# Substitutions in a minibinder against a PD-(D/E)XK endonuclease-like protein

The surface this binder covers is a patchwork of loops, strand and helix, with many charged side chains interspersed with aromatics and methionines. It belongs to a PD-(D/E)XK endonuclease-like domain-containing protein from Pseudonocardiaceae.

Target sequence: MFRAKQYLESTTHLQLPWTAYDHESMCKRQRLDGSKKVYDLSGYFLGQRRHPLLVEAKKYSVVGSQAAMYTEYLADIYSVTARAHQNDMDDDAEFMWVTWHPFSQNNWAKLTHHEYVREAVREHAERLKLRTGEGGVEIDDELCRLVSTRLWLLVLSDRQHELVLSPEELKLAMMNLKRDGA

Starting minibinder, 68 residues: MKVKIFDEDGNVLAEIDSEDYGADANDPWVEEDDEKKTVYIELEDGEIISATVDKNGKDIFVFIYPYN

Backbone model:
């Protein structure tokens, strides 16, 4: 967490002043079922628009479990975004998953696509209380597309913690790591 | 920068906006105890504005809204 914060702040147009440990209320959002999701870090983009960014940072060696945690994260992002939308509270927040160990998937670029978000939401539909009174599951495709545009997936290497990169070098690195069309 | 504080029912408990002071803002920060939460914003000229809310035993959510 601290290493991800230092890297992102030194290298991007981001300010990440809040951690869940020190400032939980700045890092939490409410899901559709009323429960809370607490992110590891939060802050905002620098520049003319200072919209929020909520960050989950995973530094684990167990690759298989990361795919399941990422799927849960996508479902939570959908639920948090839906809750904010319902109450006219939407702050244009974007969400980032930061990892040091790319998890095995057929296709890295696919992980932020709206279809992947939809399947993540379907898998967690019971937990998120998305069932209708008739037992069906209603998933808002436009909301999945919105989440997809607000989603960042970043891979850092351990060696990047030891390097100081110029802002320009990091813009190029961030562009290469971000999923297409975000 | 506008900051709004909501309770878990979606009610706005407080709102502060650096644009009301004609200034850009530095990072907000939070101080809290068991009963209350205060959000502070330092303006670029050094003035600090704040909002304090009673939690009333509920979860409190802090949202930051981009400039329009």
């Amino acid at each position: 967490m601290f290493r991800a914060k230092q890297y992102l702040e030194s290298t991007t147009h981001l300010q990440l002043p809040w951690t869940a440990y020190d400032h939980e209320s700045m890092c939490k959002r409410q899901r559709l079922d009323g429960s809370k999701k607490v992110y590891d870090l939060s802050g905002y983009f620098l520049g003319q628009r200072r919209h929020p960014l909520l960050v989950e940072a995973k530094k684990y060696s167990v690759v298989g479990s990361q795919a399941a945690m990422y799927t849960e994260y996508l479902a939570d992002i959908y639920s948090v975004t839906a809750r904010a939308h319902q109450n006219d509270m939407d702050d244009d927040a974007e969400f980032m998953w930061v990892t040091w160990h790319p998890f095995s998937q057929n296709n890295w670029a696919k992980l932020t696509h709206h279809e992947y978000v939809r399947e993540a939401v379907r898998e967690h539909a019971e937990r998120l209380k998305l069932r209708t009174g008739e037992g069906g599951v209603e998933i808002d495709d436009e909301l999945c597309r919105l989440v997809s545009t607000r989603l960042w997936l970043l891979v850092l290497s351990d060696r990047q913690h030891e390097l100081v990169l110029s802002p320009e070098e990091l813009k190029l690195a961030m562009m290469n790591l971000k999923r297409d069309g975000a | 920068m506008k900051v709004k504080i909501f309770d878990e029912d979606g009610n706005v408990l407080a709102e502060i906006d650096s644009e009301d002071y004609g200034a850009d803002a530095n990072d907000p920060w939070v101080e809290e105890d068991d009963e209350k939460k205060t959000v502070y914003i330092e303006l670029e000229d050094g003035e600090i504005i704040s909002a304090t809310v009673d939690k009333n035993g509920k979860d409190i959510f802090v949202f930051i809204y981009p400039y329009n």

All structures and binding outcomes here are computed, not measured.

The binder's sixth strand runs past target residues S25, M26, K28 to Q30, M89 and D91. Its tail reaches the target loop at R49 to H51, and its third strand lies by target W18 and Y44. Each candidate is made from, and compared with, the best design so far, called the parent sequence. Residues belong to the binder unless marked as the target's.

## Candidate 1: G10P

G10P lowers predicted affinity. G10 sits in a loop with no consistent target contact, and the variant cannot be placed reliably, so contacts don't explain the loss. Proline may forbid a backbone shape that glycine allows. The starting design remains the parent.

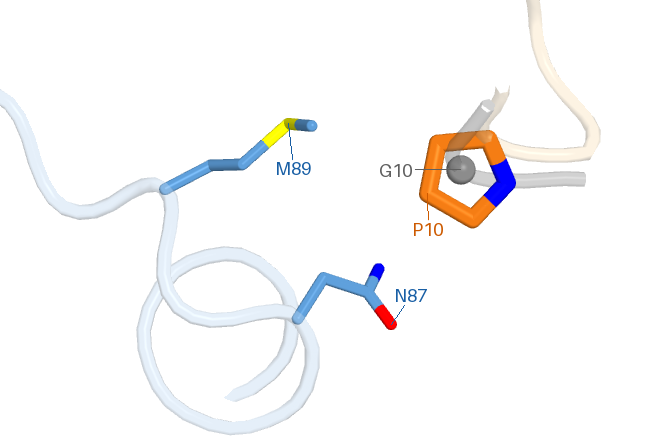
G10P near target N87 and M89, with the old residue gray, the new one orange and target residues blue. Each close-up shows one of several predicted models, with close polar atoms joined by dashes; the description keeps to bonds found in a majority of the models.

## Candidate 2: P66F

With P66F, predicted affinity increases greatly over the parent sequence. Proline in this tail position rests against target R49 and H51, whereas phenylalanine reaches target Y44, R50, H51 and P52. Nearby, N68 gains contact with target R49 and a hydrogen bond to the backbone of target R50. The larger ring probably covers this ring-rich patch better and helps settle the tail. P66F is carried forward.

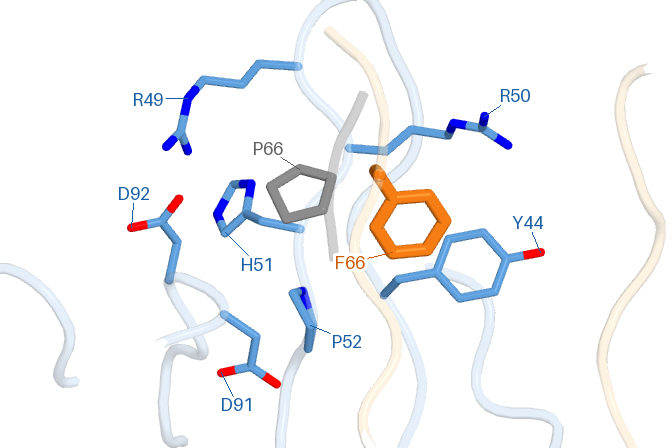
P66F among target Y44, R49, R50, H51 and P52.

## Candidate 3: E8T+W29H

Modelled binding is severely impaired by E8T+W29H. In the parent, loop residue E8 makes a backbone hydrogen bond to target Q30, while W29 on the third strand only grazes target H23. The variant has no dependable bound arrangement. Those modest contacts hardly explain so large a loss, and neither substitution can be blamed alone. Both are dropped.

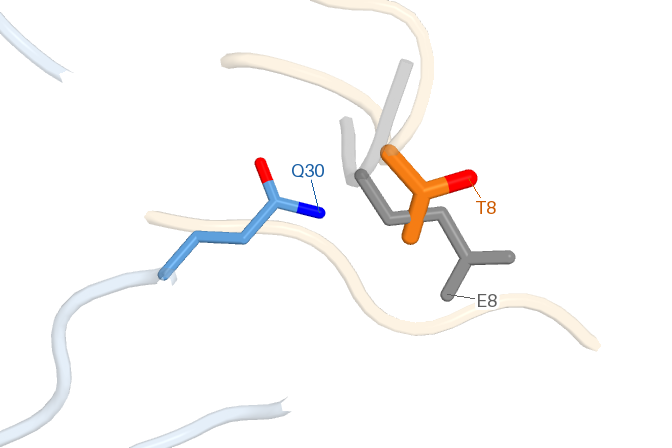
E8T beside target Q30, with the variant laid onto the parent's pose.

## Candidate 4: Y65R

After Y65R, the binder is predicted to hold the target far more loosely than the parent does. Y65, on the sixth strand, lies against target M89 and D91 and hydrogen-bonds to that methionine's backbone. Arginine might seem a natural partner for the nearby target aspartates, yet no convincing complex emerges. The site seems to prefer a flat ring with a precisely held hydroxyl, and Y65 stays.

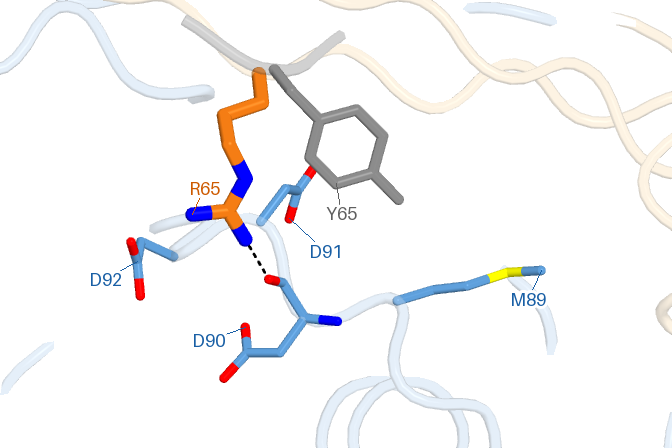
Y65R beside target M89, D90, D91 and D92.

## Candidate 5: D27A+F66D

In this binder, D27A+F66D leaves predicted binding about the same. On the third strand, alanine gives up D27's hydrogen bonds to target Q15 and Y44 but still touches the tyrosine. D66 retains only target R50 from phenylalanine's patch, adding a hydrogen bond to its backbone.

Elsewhere, A25 gains a backbone hydrogen bond to target R50, while I60 and V62 lose theirs to target K28 and S25. Gains may offset losses, though the two substitutions cannot be separated. Position 66 can evidently do without a ring in this combination. The parent is unchanged.

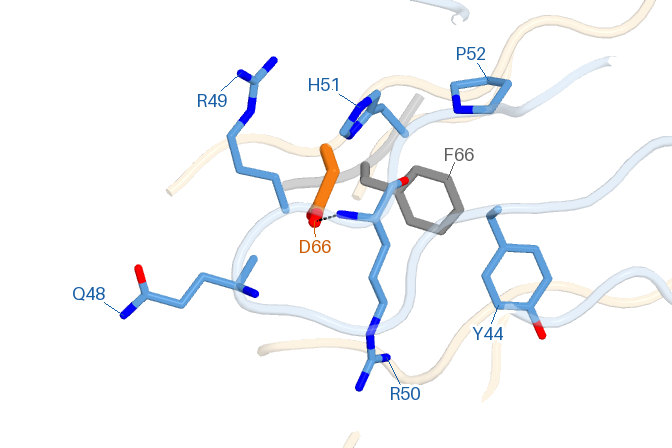
F66D with target Y44 and the loop from Q48 to P52.

## Candidate 6: D59T

D59T sends predicted affinity sharply down. D59, in the loop before the sixth strand, forms salt bridges with target K28 and K36. Neutral threonine cannot replace these, and the variant's position on the target is uncertain. The paired lysines probably need a negative charge opposite them, so D59 is retained.

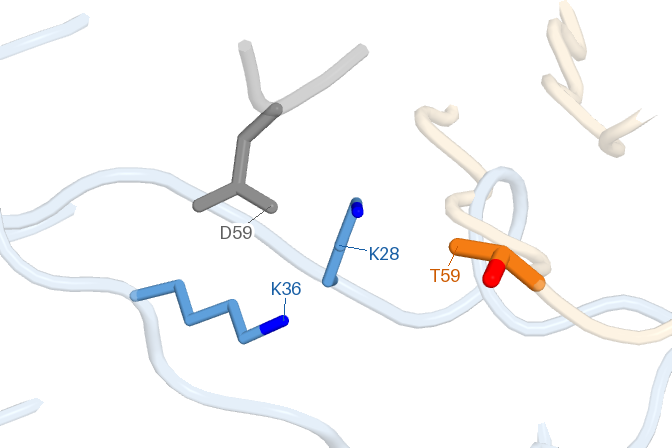
D59T near target K28 and K36, with the variant superimposed on the parent's pose.

## Candidate 7: E8Q+F66E

Following E8Q+F66E, computed affinity decreases steeply. Q8 keeps the backbone hydrogen bond to target Q30 and adds one to target R83, but E66 merely brushes target R50 where phenylalanine covered a whole patch. The hydrogen bonds from V62 to target S25 and from N68 to target R50 disappear, and K37 sits near the like-charged target K28. Lost tail packing is a plausible cause, although this pair cannot establish it. Neither substitution is kept.

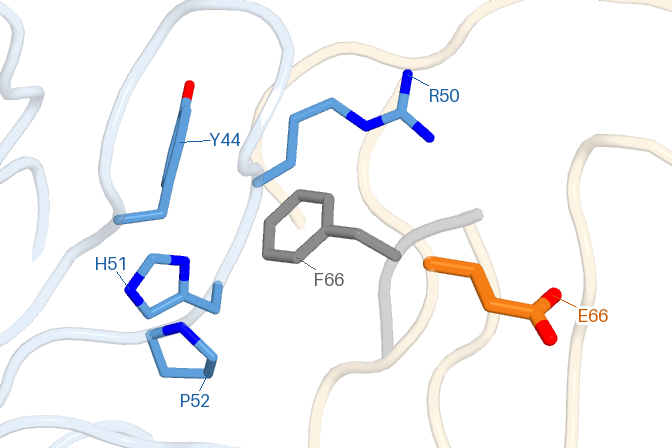
F66E facing target Y44, R50, H51 and P52.

## Candidate 8: I64A

Predicted binding is badly impaired under I64A. From the sixth strand, I64 nestles against target W18 and M26. Alanine likely falls short of these hydrophobic side chains, and the variant finds no well-defined placement. The parent keeps isoleucine.

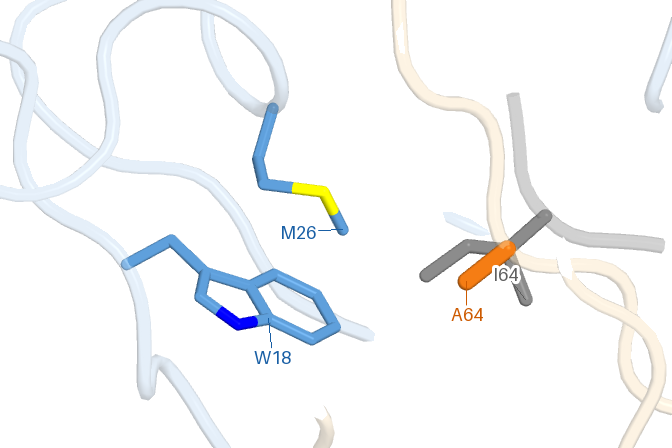
I64A opposite target W18 and M26.

## Candidate 9: D59Y+N68E

With D59Y+N68E, the binder is expected to grip much more weakly than the parent. Tyrosine removes the charge that pairs with target K28 and K36, while glutamate replaces the terminal asparagine that contacts target R49 and R50. No trustworthy complex shows what replaces those contacts. Losing the salt bridges would fit the D59T result, but N68E may contribute too. Both are set aside.

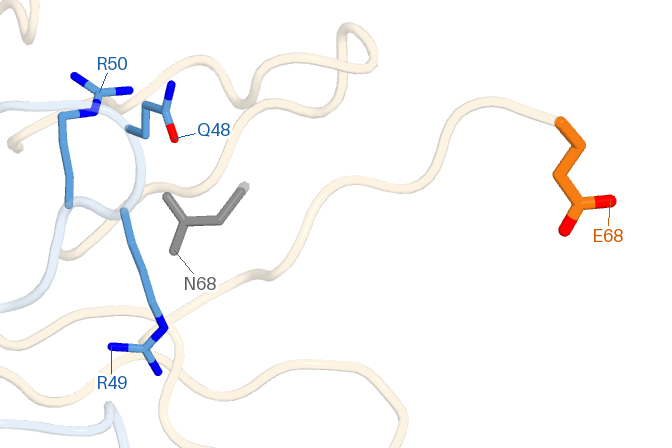
N68E near target Q48, R49 and R50, with the variant overlaid on the parent's pose.

## Candidate 10: F61W

F61W greatly reduces modelled binding. F61, on the sixth strand, lies across target strand residues K28, R29, Q30 and K36, whose long side chains offer nonpolar stems beneath polar tips. The tryptophan variant cannot be positioned with confidence. Its larger ring may not fit this space, so even an aromatic swap carries risk. F61 remains.

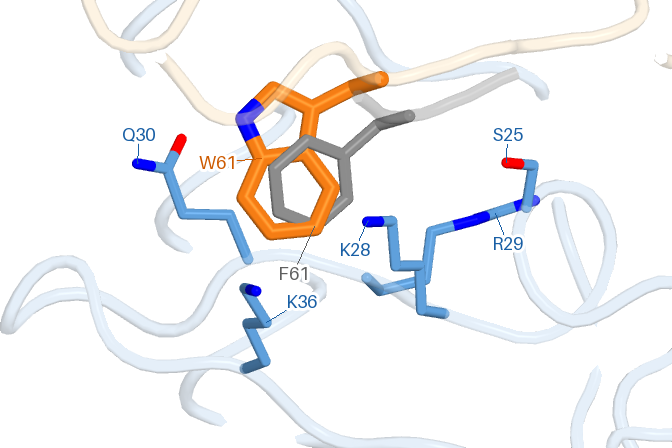
F61W among target S25, K28, R29, Q30 and K36.

## Candidate 11: F66E

F66E alone brings predicted affinity far down. It removes the ring that meets target Y44, R50, H51 and P52, and no clear binding mode remains. This substitution is therefore damaging without E8Q. Charge alone is an incomplete explanation, since aspartate is tolerated alongside D27A; side-chain length or that accompanying substitution may matter. The parent keeps F66.

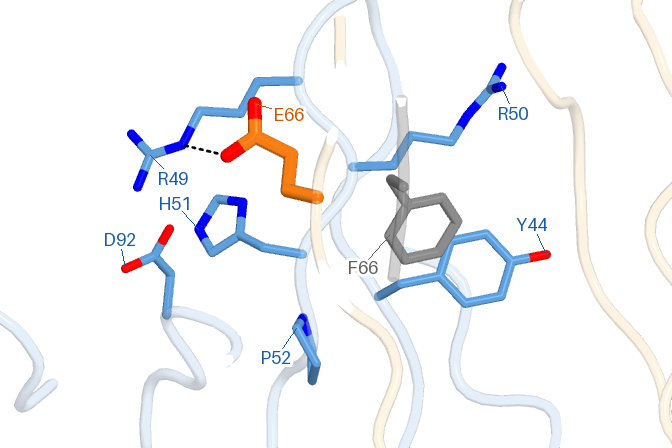
F66E beside target Y44, R49 to P52, and D92.

## Candidate 12: D24V

Relative to the parent sequence, D24V causes a large decrease in computed affinity. Loop residue D24 forms a salt bridge with target R50, which valine cannot make, and the variant's placement is unresolved. The charge pair may help secure the target loop that the tail also uses. D24V is discarded.

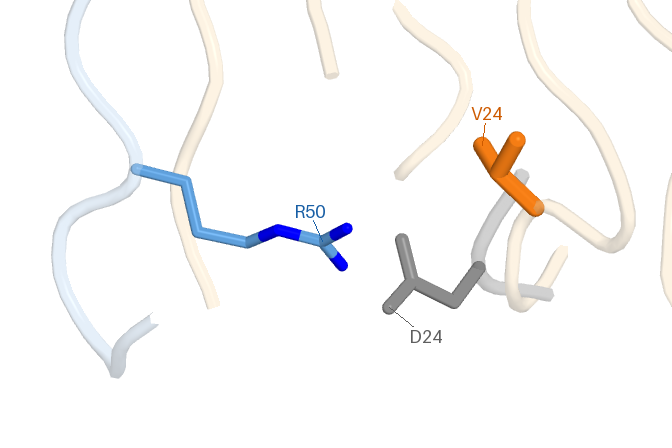
D24V next to target R50.

## Candidate 13: I64N

Binding is predicted to be heavily impaired by I64N. Asparagine is closer to isoleucine in size than alanine is, but it offers a polar amide where isoleucine meets target W18 and M26. Again there is no reliable complex. Together, the two variants suggest that this position needs both bulk and hydrophobicity. I64 stays.

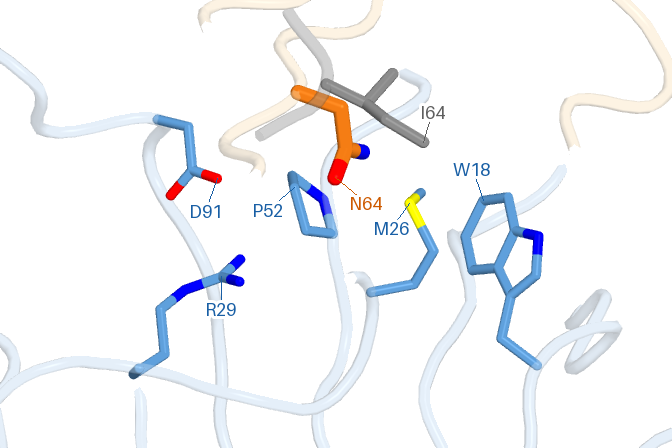
I64N with target W18, M26, R29, P52 and D91.

## Candidate 14: P28F+F63N

After P28F+F63N, the binder is predicted to hold on far more tightly than the parent. On the third strand, F28 loses proline's backbone hydrogen bond to target W18 but lies against both that tryptophan and target Y44. On the sixth, N63 gives up phenylalanine's packing with target R29 and M89, still touches target D91, and hydrogen-bonds to the backbone of target M89.

The third strand's other contacts change too. V30 meets target W18 and E32 engages target H23 and S25, while D27 loses its hydrogen bonds to target Q15 and Y44. Added aromatic packing and a better polar match could both help, but neither is tested alone. Both substitutions join the parent.

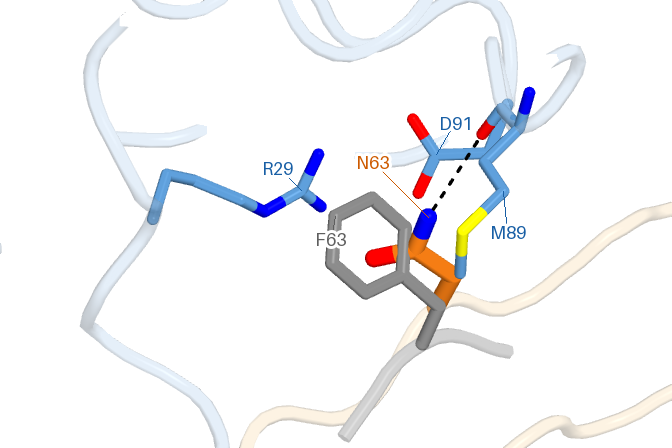
F63N near target R29, M89 and D91.

## Candidate 15: K37V

K37V boosts predicted binding. On the fourth strand, K37 hydrogen-bonds to target S25 and touches target M26, whereas valine makes no lasting target contact. The benefit therefore looks indirect. V30 and I60 gain backbone hydrogen bonds to target H23 and S25, respectively, and D59 no longer sits close to the like-charged target E24. Valine suits strands, and removing the long lysine may let neighbouring segments seat better. K37V is kept.

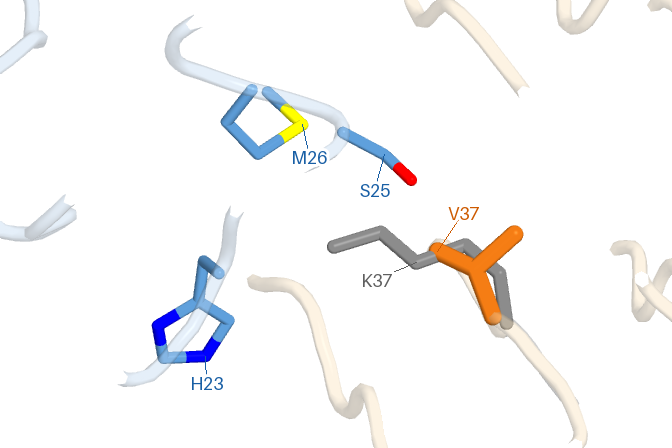
K37V near target H23, S25 and M26.

## The resulting design: P28F+K37V+F63N+P66F

The best design overall combines these four substitutions. It is predicted to bind far better than the start, and its interface is modelled with confidence.

Final sequence: MKVKIFDEDGNVLAEIDSEDYGADANDFWVEEDDEKVTVYIELEDGEIISATVDKNGKDIFVNIYFYN

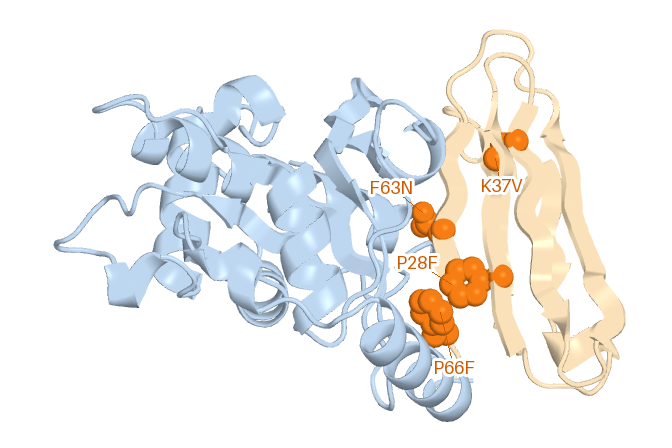
The final complex, with the target pale blue, the binder pale orange and the side chains changed by P28F+K37V+F63N+P66F as orange spheres.

## What this target wants from a binder

The predictions favor an interface built around the sixth strand and its flanking loops. That means aspartate at 59 for target K28 and K36, phenylalanine at 61 across target K28 to Q30, a bulky hydrophobe at 64 for target W18 and M26, and tyrosine at 65 for target M89 and D91. Phenylalanine is favored at 66 for the patch around target Y44 and H51, although aspartate does about as well when paired with D27A. F28 and N63 are favored as a pair, and valine is preferred to lysine at 37.

The predictions argue against removing the acids at 24 or 59, enlarging the ring at 61, and making 64 small or polar. They also disfavor arginine at 65, glutamate at 66, proline at 10 and the E8T+W29H pair. On this charged surface, preserving existing salt bridges and fitting the nonpolar patches looks more dependable than adding a charge because an opposite one lies nearby.